Client: Which surface of the target does this binder cover? The target is a DUF4375 domain-containing protein from Blastocatellia, and the binder is an 89-residue minibinder.

Target sequence: METEDPLAGIWNDLPLTDDVDENLAWYRRLTRVQQVIYSTSNLTAEVYNGGFHQYFDNSSGLNAPEAADNFQELGLDDVADLVKEAMLVFGSDFPRDREARQAFLEAIPGDEPSEWNPFFLLDDRFYEIIKIPGAPPLHDEDRLTVALKNLVVKADS

Starting binder: RLEEALEEAEGLSVEEAKEEIEALVNDPDFSEDETLEFIAQVLRSFKKSGDDDGVREILSAASEIFSLLEPGKFRYLLSVVSSDNDRRR

A model of the two together, with the target as the first chain:
């Protein structure tokens, strides 16, 4: 028997803009399951592709506070703590505004990535902790994938 | 073979794209990953042209098709939507 689609309707009215209020309003209209799936998956996709620097440089970084809380709800406390550590690069008042984050990152001096990218070591930790312990090389699942599958199964029961 | 389908992704209407996606899903010669790559190319095309409604409709169609698939495919579609070519500066 086919399970309910937890992502049904998730893309309705997706803002496709940088506007914080529009994006937060859309996010708040999602179901709780959808909020967890979206926020954690979006962060993970960005970090795999270009690290935390890319995540925070893009509009998707506006949801970092929610992503951290949702990783913790999934029981991935080490990932949640890492996200919070990355957010603190911007200080105790995390800027949801994309231009504010971009201006902050642009202002960091340095000629080499190790100098101007404050997330360099955090990215390495993310790649290390997200892996399923003992998984073979080229395994296409990670700890988030497993946690989200369990979330979907639990929601259907 | 996938390259030929990807070349045809440019310029499709939403209706044409949905028809082609359905055809690929039902084609035993195309894997789920190949169909997903076609969908990604369609999304990139709509994003480039600024057709936000097209992006939403194709994402909705893809989400219905991959409701039986692992969350990793959803993650890939998110990366396409969130790419740097959408920056607003």
């Amino acid at each position: 028997m086919e399970t309910e689609d937890p992502l049904a309707g998730i893309w309705n009215d997706l803002p496709l803009t940088d506007d914080v209020d529009e994006n937060l309003a859309w996010y708040r209209r999602l179901t709780r399951v959808q909020q967890v799936i979206y926020s954690t998956s979006n962060l993970t996709a960005e970090v795999y592709n270009g690290g935390f620097h890319q995540y925070f440089d893009n509009s998707s970084g506006l949801n970092a506070p929610e992503a951290a809380d949702n990783f913790q709800e999934l029981g991935l406390d080490d990932v949640a703590d890492l996200v919070k550590e990355a957010m603190l690069v911007f200080g105790s008042d995390f800027p949801r505004d994309r231009e504010a984050r971009q201006a902050f990152l642009e202002a960091i001096p340095g000629d080499e990535p190790s100098e101007w990218n404050p997330f360099f070591l955090l990215d390495d930790r993310f790649y290390e902790i997200i892996k399923i312990p003992g998984a073979p090389p080229l395994h296409d699942e990670d700890r988030l994938t497993v946690a989200l599958k369990n979330l979907v199964v639990k929601a259907d029961s | 073979r996938l390259e030929e389908a990807l070349e045809e992704a440019e310029g499709l209407s939403v209706e044409e794209a949905k028809e082609e996606i359905e055809a690929l899903v039902n084609d035993p010669d195309f894997s789920e990953d190949e169909t997903l790559e076609f969908i990604a190319q369609v999304l990139r095309s709509f994003k480039k042209s600024g057709d936000d409604d097209g992006v939403r409709e194709i994402l909705s169609a893809a989400s219905e098709i991959f409701s039986l698939l692992e969350p990793g495919k959803f993650r890939y579609l998110l990366s396409v939507v969130s790419s740097d070519n959408d920056r607003r500066r």

Consultant: It covers a largely helical face and the adjoining loops, mainly with its own fourth and fifth helices. All structures and binding outcomes here are computed predictions, not measurements. Each mutant is compared with the reference, the best design so far.

Client: Do Pro71Lys and Phe74Gln together bring about stronger binding than the starting design's?

Consultant: No, predicted binding weakens greatly. Binder Pro71 originally rests against target Lys149, and Phe74 against target Leu7, Trp11, Ile37 and Ser41. The mutant cannot be placed reliably. Polar side chains probably suit this largely nonpolar patch poorly, though neither fifth-helix replacement can be blamed alone.

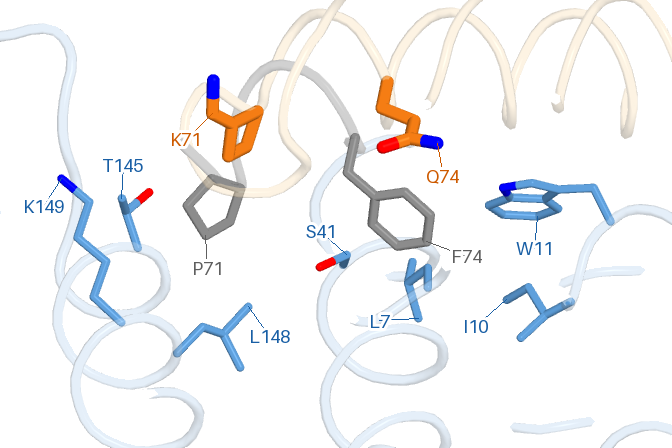
Phe74Gln and Pro71Lys near target Leu7, Trp11 and Lys149, with old side chains gray, new ones orange and target residues blue. Only one of the repeated predictions is pictured each time, with dashes for its possible hydrogen bonds; some don't hold up in repeat predictions, and the text doesn't count them.

Client: Summarise the binding consequence of Asp52Leu.

Consultant: Essentially unaltered binding is predicted, so the reference stays. Either side chain at this fourth-helix position lies against target Leu16, and making the contact more hydrophobic brings no evident benefit here.

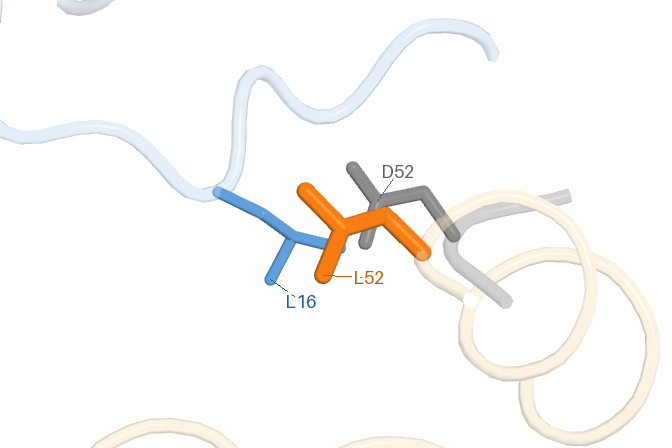
Asp52Leu beside target Leu16.

Client: Does Glu64Ala with Ser83Asn enhance binding?

Consultant: Yes, it enhances predicted binding and becomes the reference. Neither old residue has a lasting target contact, while Ala64 in the fourth helix grazes target Asp5 and Asn83 in a loop grazes target Asn58. Binder Ser60 and Ser63 settle against target Trp11, and Ser63 hydrogen-bonds to target Asp5, although binder Phe74 loses some packing. The gain may be indirect, and belongs to the pair.

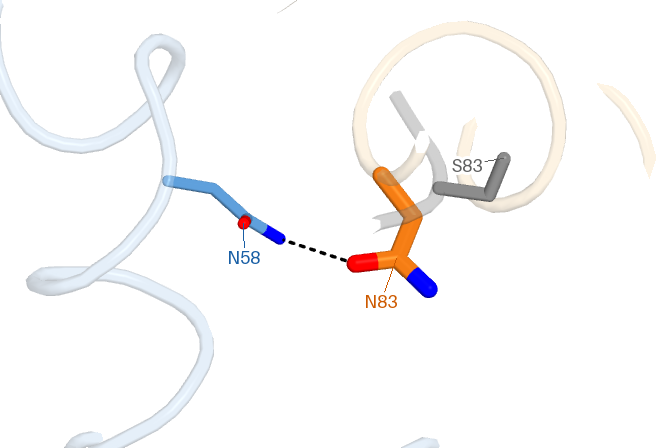
Ser83Asn beside target Asn58.

Client: Would Arg56Asn with Pro71His strengthen the grip?

Consultant: No, the modelled grip weakens greatly. From the fourth helix, Arg56 lies along target Trp11, Asp13, Leu14 and Leu16 and hydrogen-bonds to the Leu14 backbone; the shorter asparagine only brushes that stretch. Position 71 trades target Thr145 for Asp140, and the binder shifts. Losing arginine's reach is a plausible cause, but this mutant cannot separate the replacements.

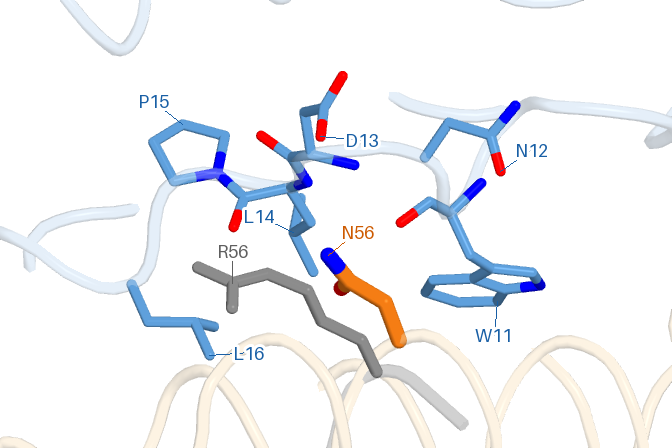
Arg56Asn along target Trp11 through Leu16.

Client: Does Leu78Ile bring about stronger binding than the reference's?

Consultant: No, predicted binding weakens. Leu78, in the fifth helix, fits against target Trp11 and Ser41. Isoleucine keeps Trp11 but exchanges Ser41 for Tyr38, and binder Ser82 loses its hydrogen bond to target Glu46. With size unchanged, branching nearer the backbone may spoil the fit.

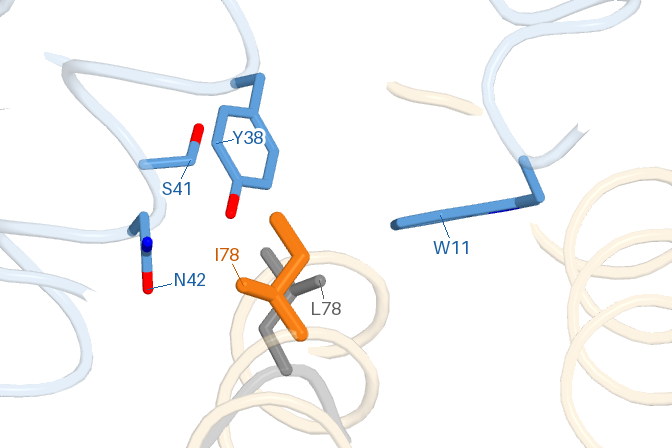
Leu78Ile among target Trp11, Tyr38, Ser41 and Asn42.

Client: What is the binding consequence of Leu69Val with Ser82His?

Consultant: About the same predicted binding, so neither is kept. Shortening binder loop residue 69 removes its contact with target Lys149. In the fifth helix, His82 gives up serine's bond to target Glu46, hydrogen-bonds to target Tyr38 and touches Asn42. Gains and losses may cancel.

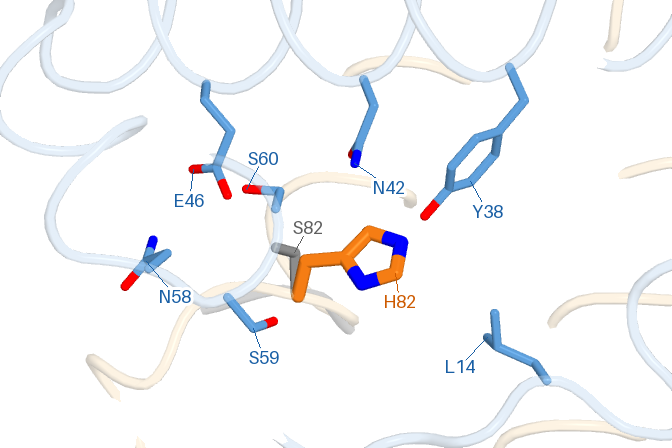
Ser82His near target Tyr38, Asn42 and Glu46.

Client: Does Leu78Val enhance binding?

Consultant: No, it reduces computed binding. Valine touches target Asn42 but loses leucine's contacts with Trp11 and Ser41. Like isoleucine, it branches at the beta carbon, which suggests that this site needs leucine's shape as well as its hydrophobicity.

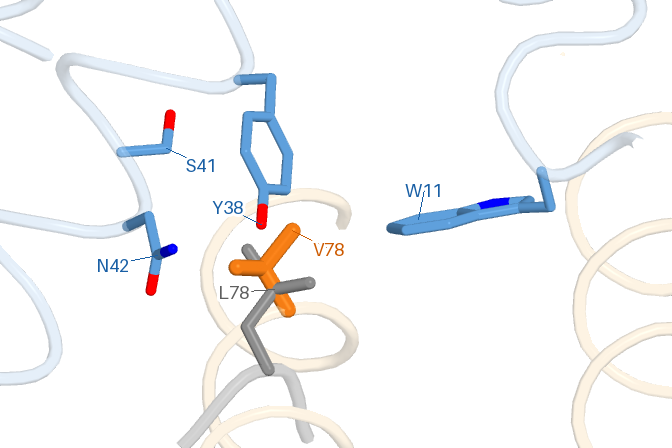
Leu78Val among target Trp11, Tyr38, Ser41 and Asn42.

Client: Would Pro71His with Asp86Trp tighten the hold?

Consultant: No, predicted binding stays roughly where it was, and so does the reference. His71 again meets target Asp140 instead of Thr145. In the sixth helix, Asp86 has a salt bridge to target Arg98 but sits near the like-charged target Asp18; tryptophan exchanges both for contact with target Leu16, perhaps an even trade. Tolerance of His71 here points to Arg56Asn as the likelier cause of the earlier loss.

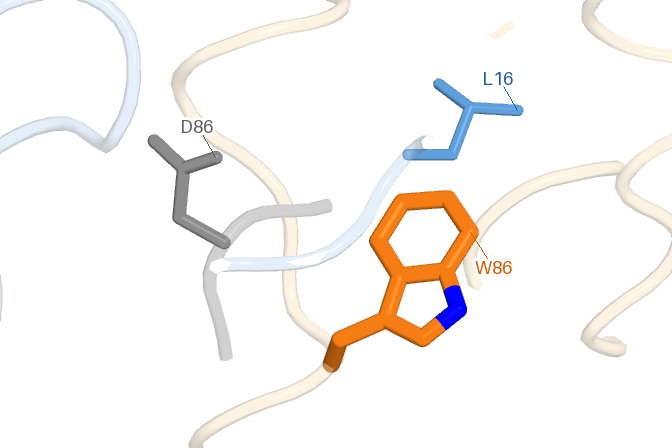
Asp86Trp beside target Leu16, with the old binder laid onto the new pose.

Client: Does Phe74Asn bring about stronger binding?

Consultant: No, modelled binding weakens. The ring rests on target Trp11, whereas asparagine finds no stable partner. New contacts elsewhere, including a salt bridge from binder Glu70 to target Lys149, apparently cannot make up for the aromatic packing.

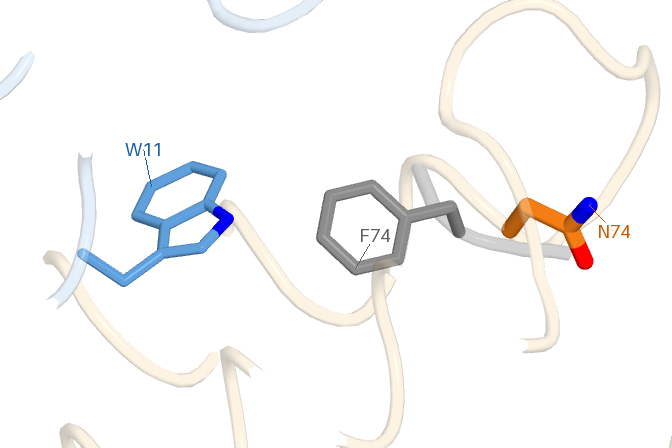
Phe74Asn beside target Trp11.

Client: Summarise the effect of Arg56Phe with Arg75Lys.

Consultant: Greatly reduced binding is predicted. Phe56 still lies against target Asp13, Leu14 and Leu16 but cannot donate the hydrogen bond to the backbone. Arg75, in the fifth helix, contacts target Thr44 and Ala45, forms a salt bridge with Asp142 and hydrogen-bonds to Thr145; lysine merely skims Ala45, and the binder moves. Either loss could matter, and positive charge alone does not preserve those contacts.

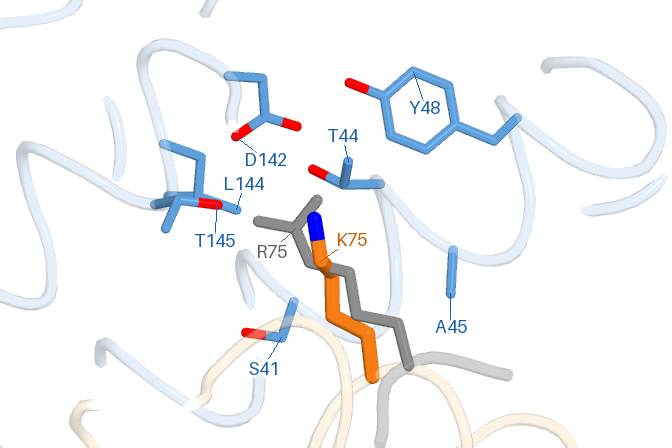
Arg75Lys near target Thr44, Ala45, Asp142 and Thr145.

Client: Does Ala5Leu enhance binding?

Consultant: No, predicted binding is essentially unaltered, and alanine stays. Neither side chain at this first-helix position engages the target. The binder shifts, and its Arg75 loses the bond to target Thr145 while gaining contact with Ser41, with no clear net effect.

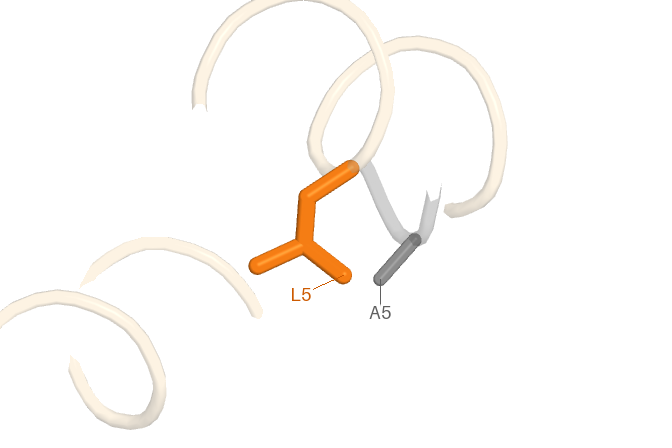
Ala5Leu, with no target residue close enough to draw.

Client: Would Ser82Phe strengthen the grip?

Consultant: Yes, it strengthens predicted binding and joins the reference. Serine's hydrogen bond to target Glu46 goes, but phenylalanine nestles against target Leu14, Tyr38 and Asn42, and its backbone hydrogen-bonds to target Asn58. The large nonpolar ring probably fills this space better than serine or histidine.

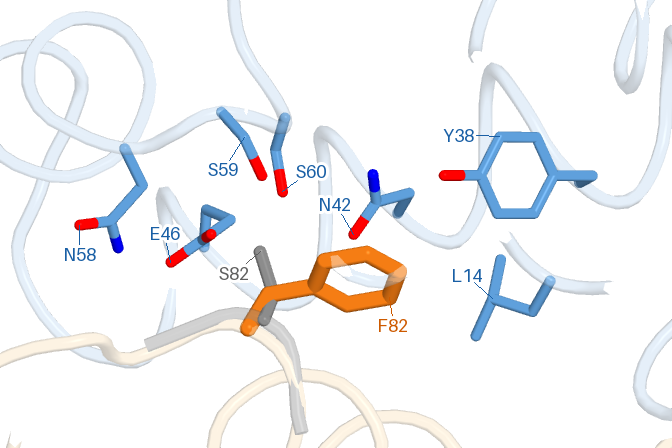
Ser82Phe among target Leu14, Tyr38, Asn42, Glu46 and Asn58.

Client: Do Glu32Leu and Asp52Leu bring about stronger binding?

Consultant: Yes, stronger binding is predicted, and both are carried forward. Position 32, in the third helix, has no regular target contact before or after, and position 52 still touches target Leu16. Binder Ser60 regains contact with target Trp11, lost when Phe82 arrives, and binder Arg75 reaches target Tyr48. The replaced residues' own contacts do not explain the gain, and Asp52Leu alone is neutral in the starting design.

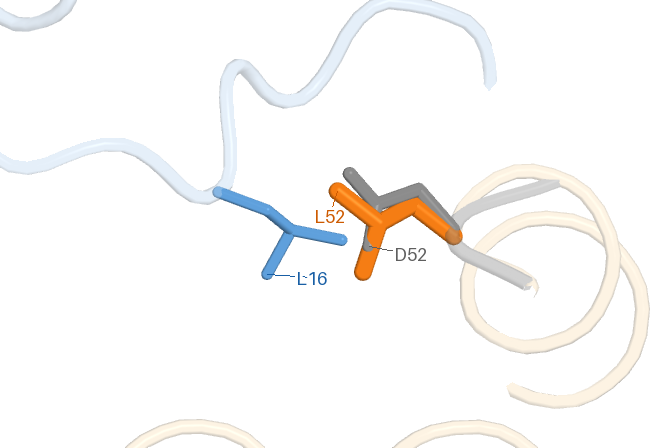
Asp52Leu next to target Leu16.

Client: Summarise the consequence of Ser60Ala with Glu70His.

Consultant: Little change in expected binding, so the reference stands. Alanine touches target Trp11 from the fourth helix as serine does, suggesting that the hydroxyl is dispensable. Binder loop position 70 makes no persistent contact either way.

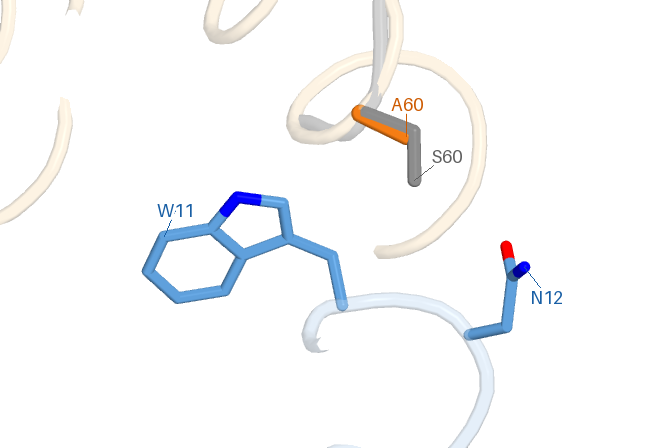
Ser60Ala beside target Trp11 and Asn12.

Client: Does Phe74Lys with Phe82Asn enhance binding?

Consultant: No, it sharply reduces predicted binding. Lys74 forms a salt bridge with target Asp5 in place of packing against Leu7 and Trp11. Asn82 hydrogen-bonds to target Asn42 but gives up Leu14 and Tyr38. The binder shifts, and its loop residues Ser67 and Leu68 lose contacts. The new polar bonds seem a poor substitute for the two rings.

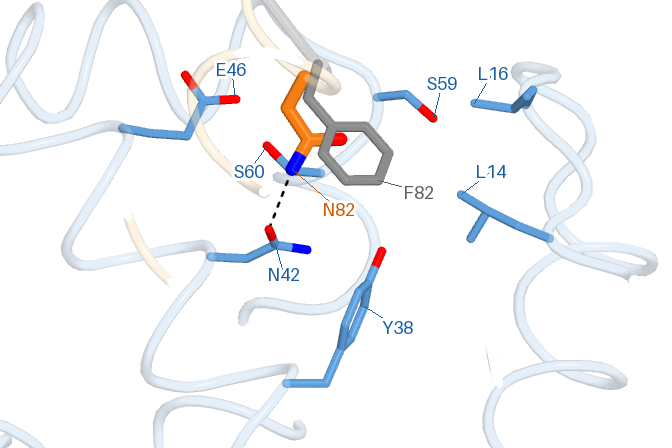
Phe82Asn near target Leu14, Tyr38 and Asn42.

Client: Would Ala64Asn with Asp84Tyr strengthen the grip?

Consultant: No, it weakens the modelled grip. Position 64 keeps its backbone hydrogen bond to target Asp5. In the sixth helix, Tyr84 leans on target Arg98, where aspartate forms a salt bridge. Losing that charge pair is a likely reason, though Asn64 may contribute.

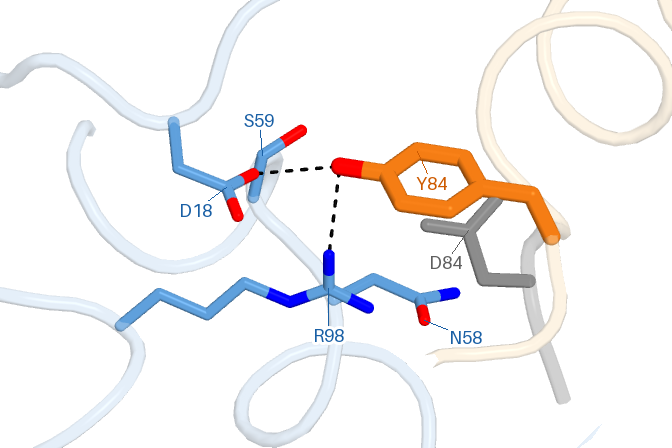
Asp84Tyr near target Asp18, Asn58 and Arg98.

Client: Does Leu59Lys bring about stronger binding?

Consultant: No, predicted binding weakens greatly. Leu59, in the fourth helix, sits against target Trp11, and with lysine no dependable arrangement of the complex emerges. Burying a charge at this hydrophobic contact is probably too costly.

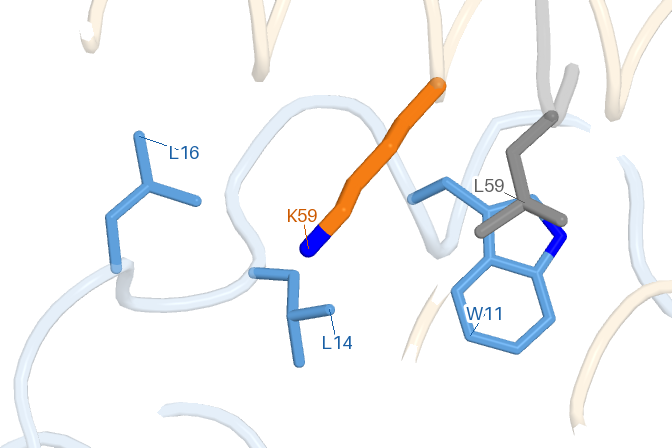
Leu59Lys near target Trp11, Leu14 and Leu16.

Client: Which design is best overall?

Consultant: The one carrying Glu32Leu, Asp52Leu, Glu64Ala, Ser82Phe and Ser83Asn. It is predicted to bind far better than the start, with a confidently modelled interface.

Final binder: RLEEALEEAEGLSVEEAKEEIEALVNDPDFSLDETLEFIAQVLRSFKKSGDLDGVREILSAASAIFSLLEPGKFRYLLSVVFNDNDRRR

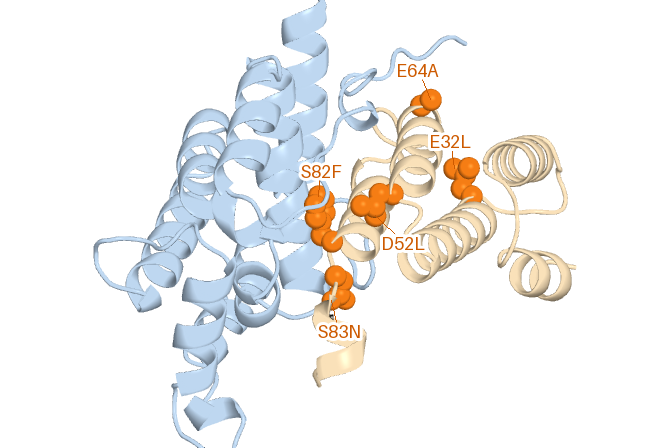
The whole final complex, with the target pale blue, the binder pale orange and side chains that differ from the start as orange spheres.

Client: What does this target want from a binder?

Consultant: The predictions favor hydrophobic cover for target Trp11 from binder Leu59, Phe74 and Leu78, extended by Phe82 against target Leu14 and Tyr38. Around that core, they favor binder Arg56 reaching the target's Leu14 backbone, Arg75 pairing with target Asp142, and Asp84 pairing with target Arg98, although the evidence for these three comes from double mutants. Binder positions 5, 60 and 70 appear to tolerate the replacements tried.

The predictions argue against polar or charged side chains in the hydrophobic core, beta-branched residues at 78, and giving up the interface arginines. Even a conservative replacement can cost predicted affinity where shape matters.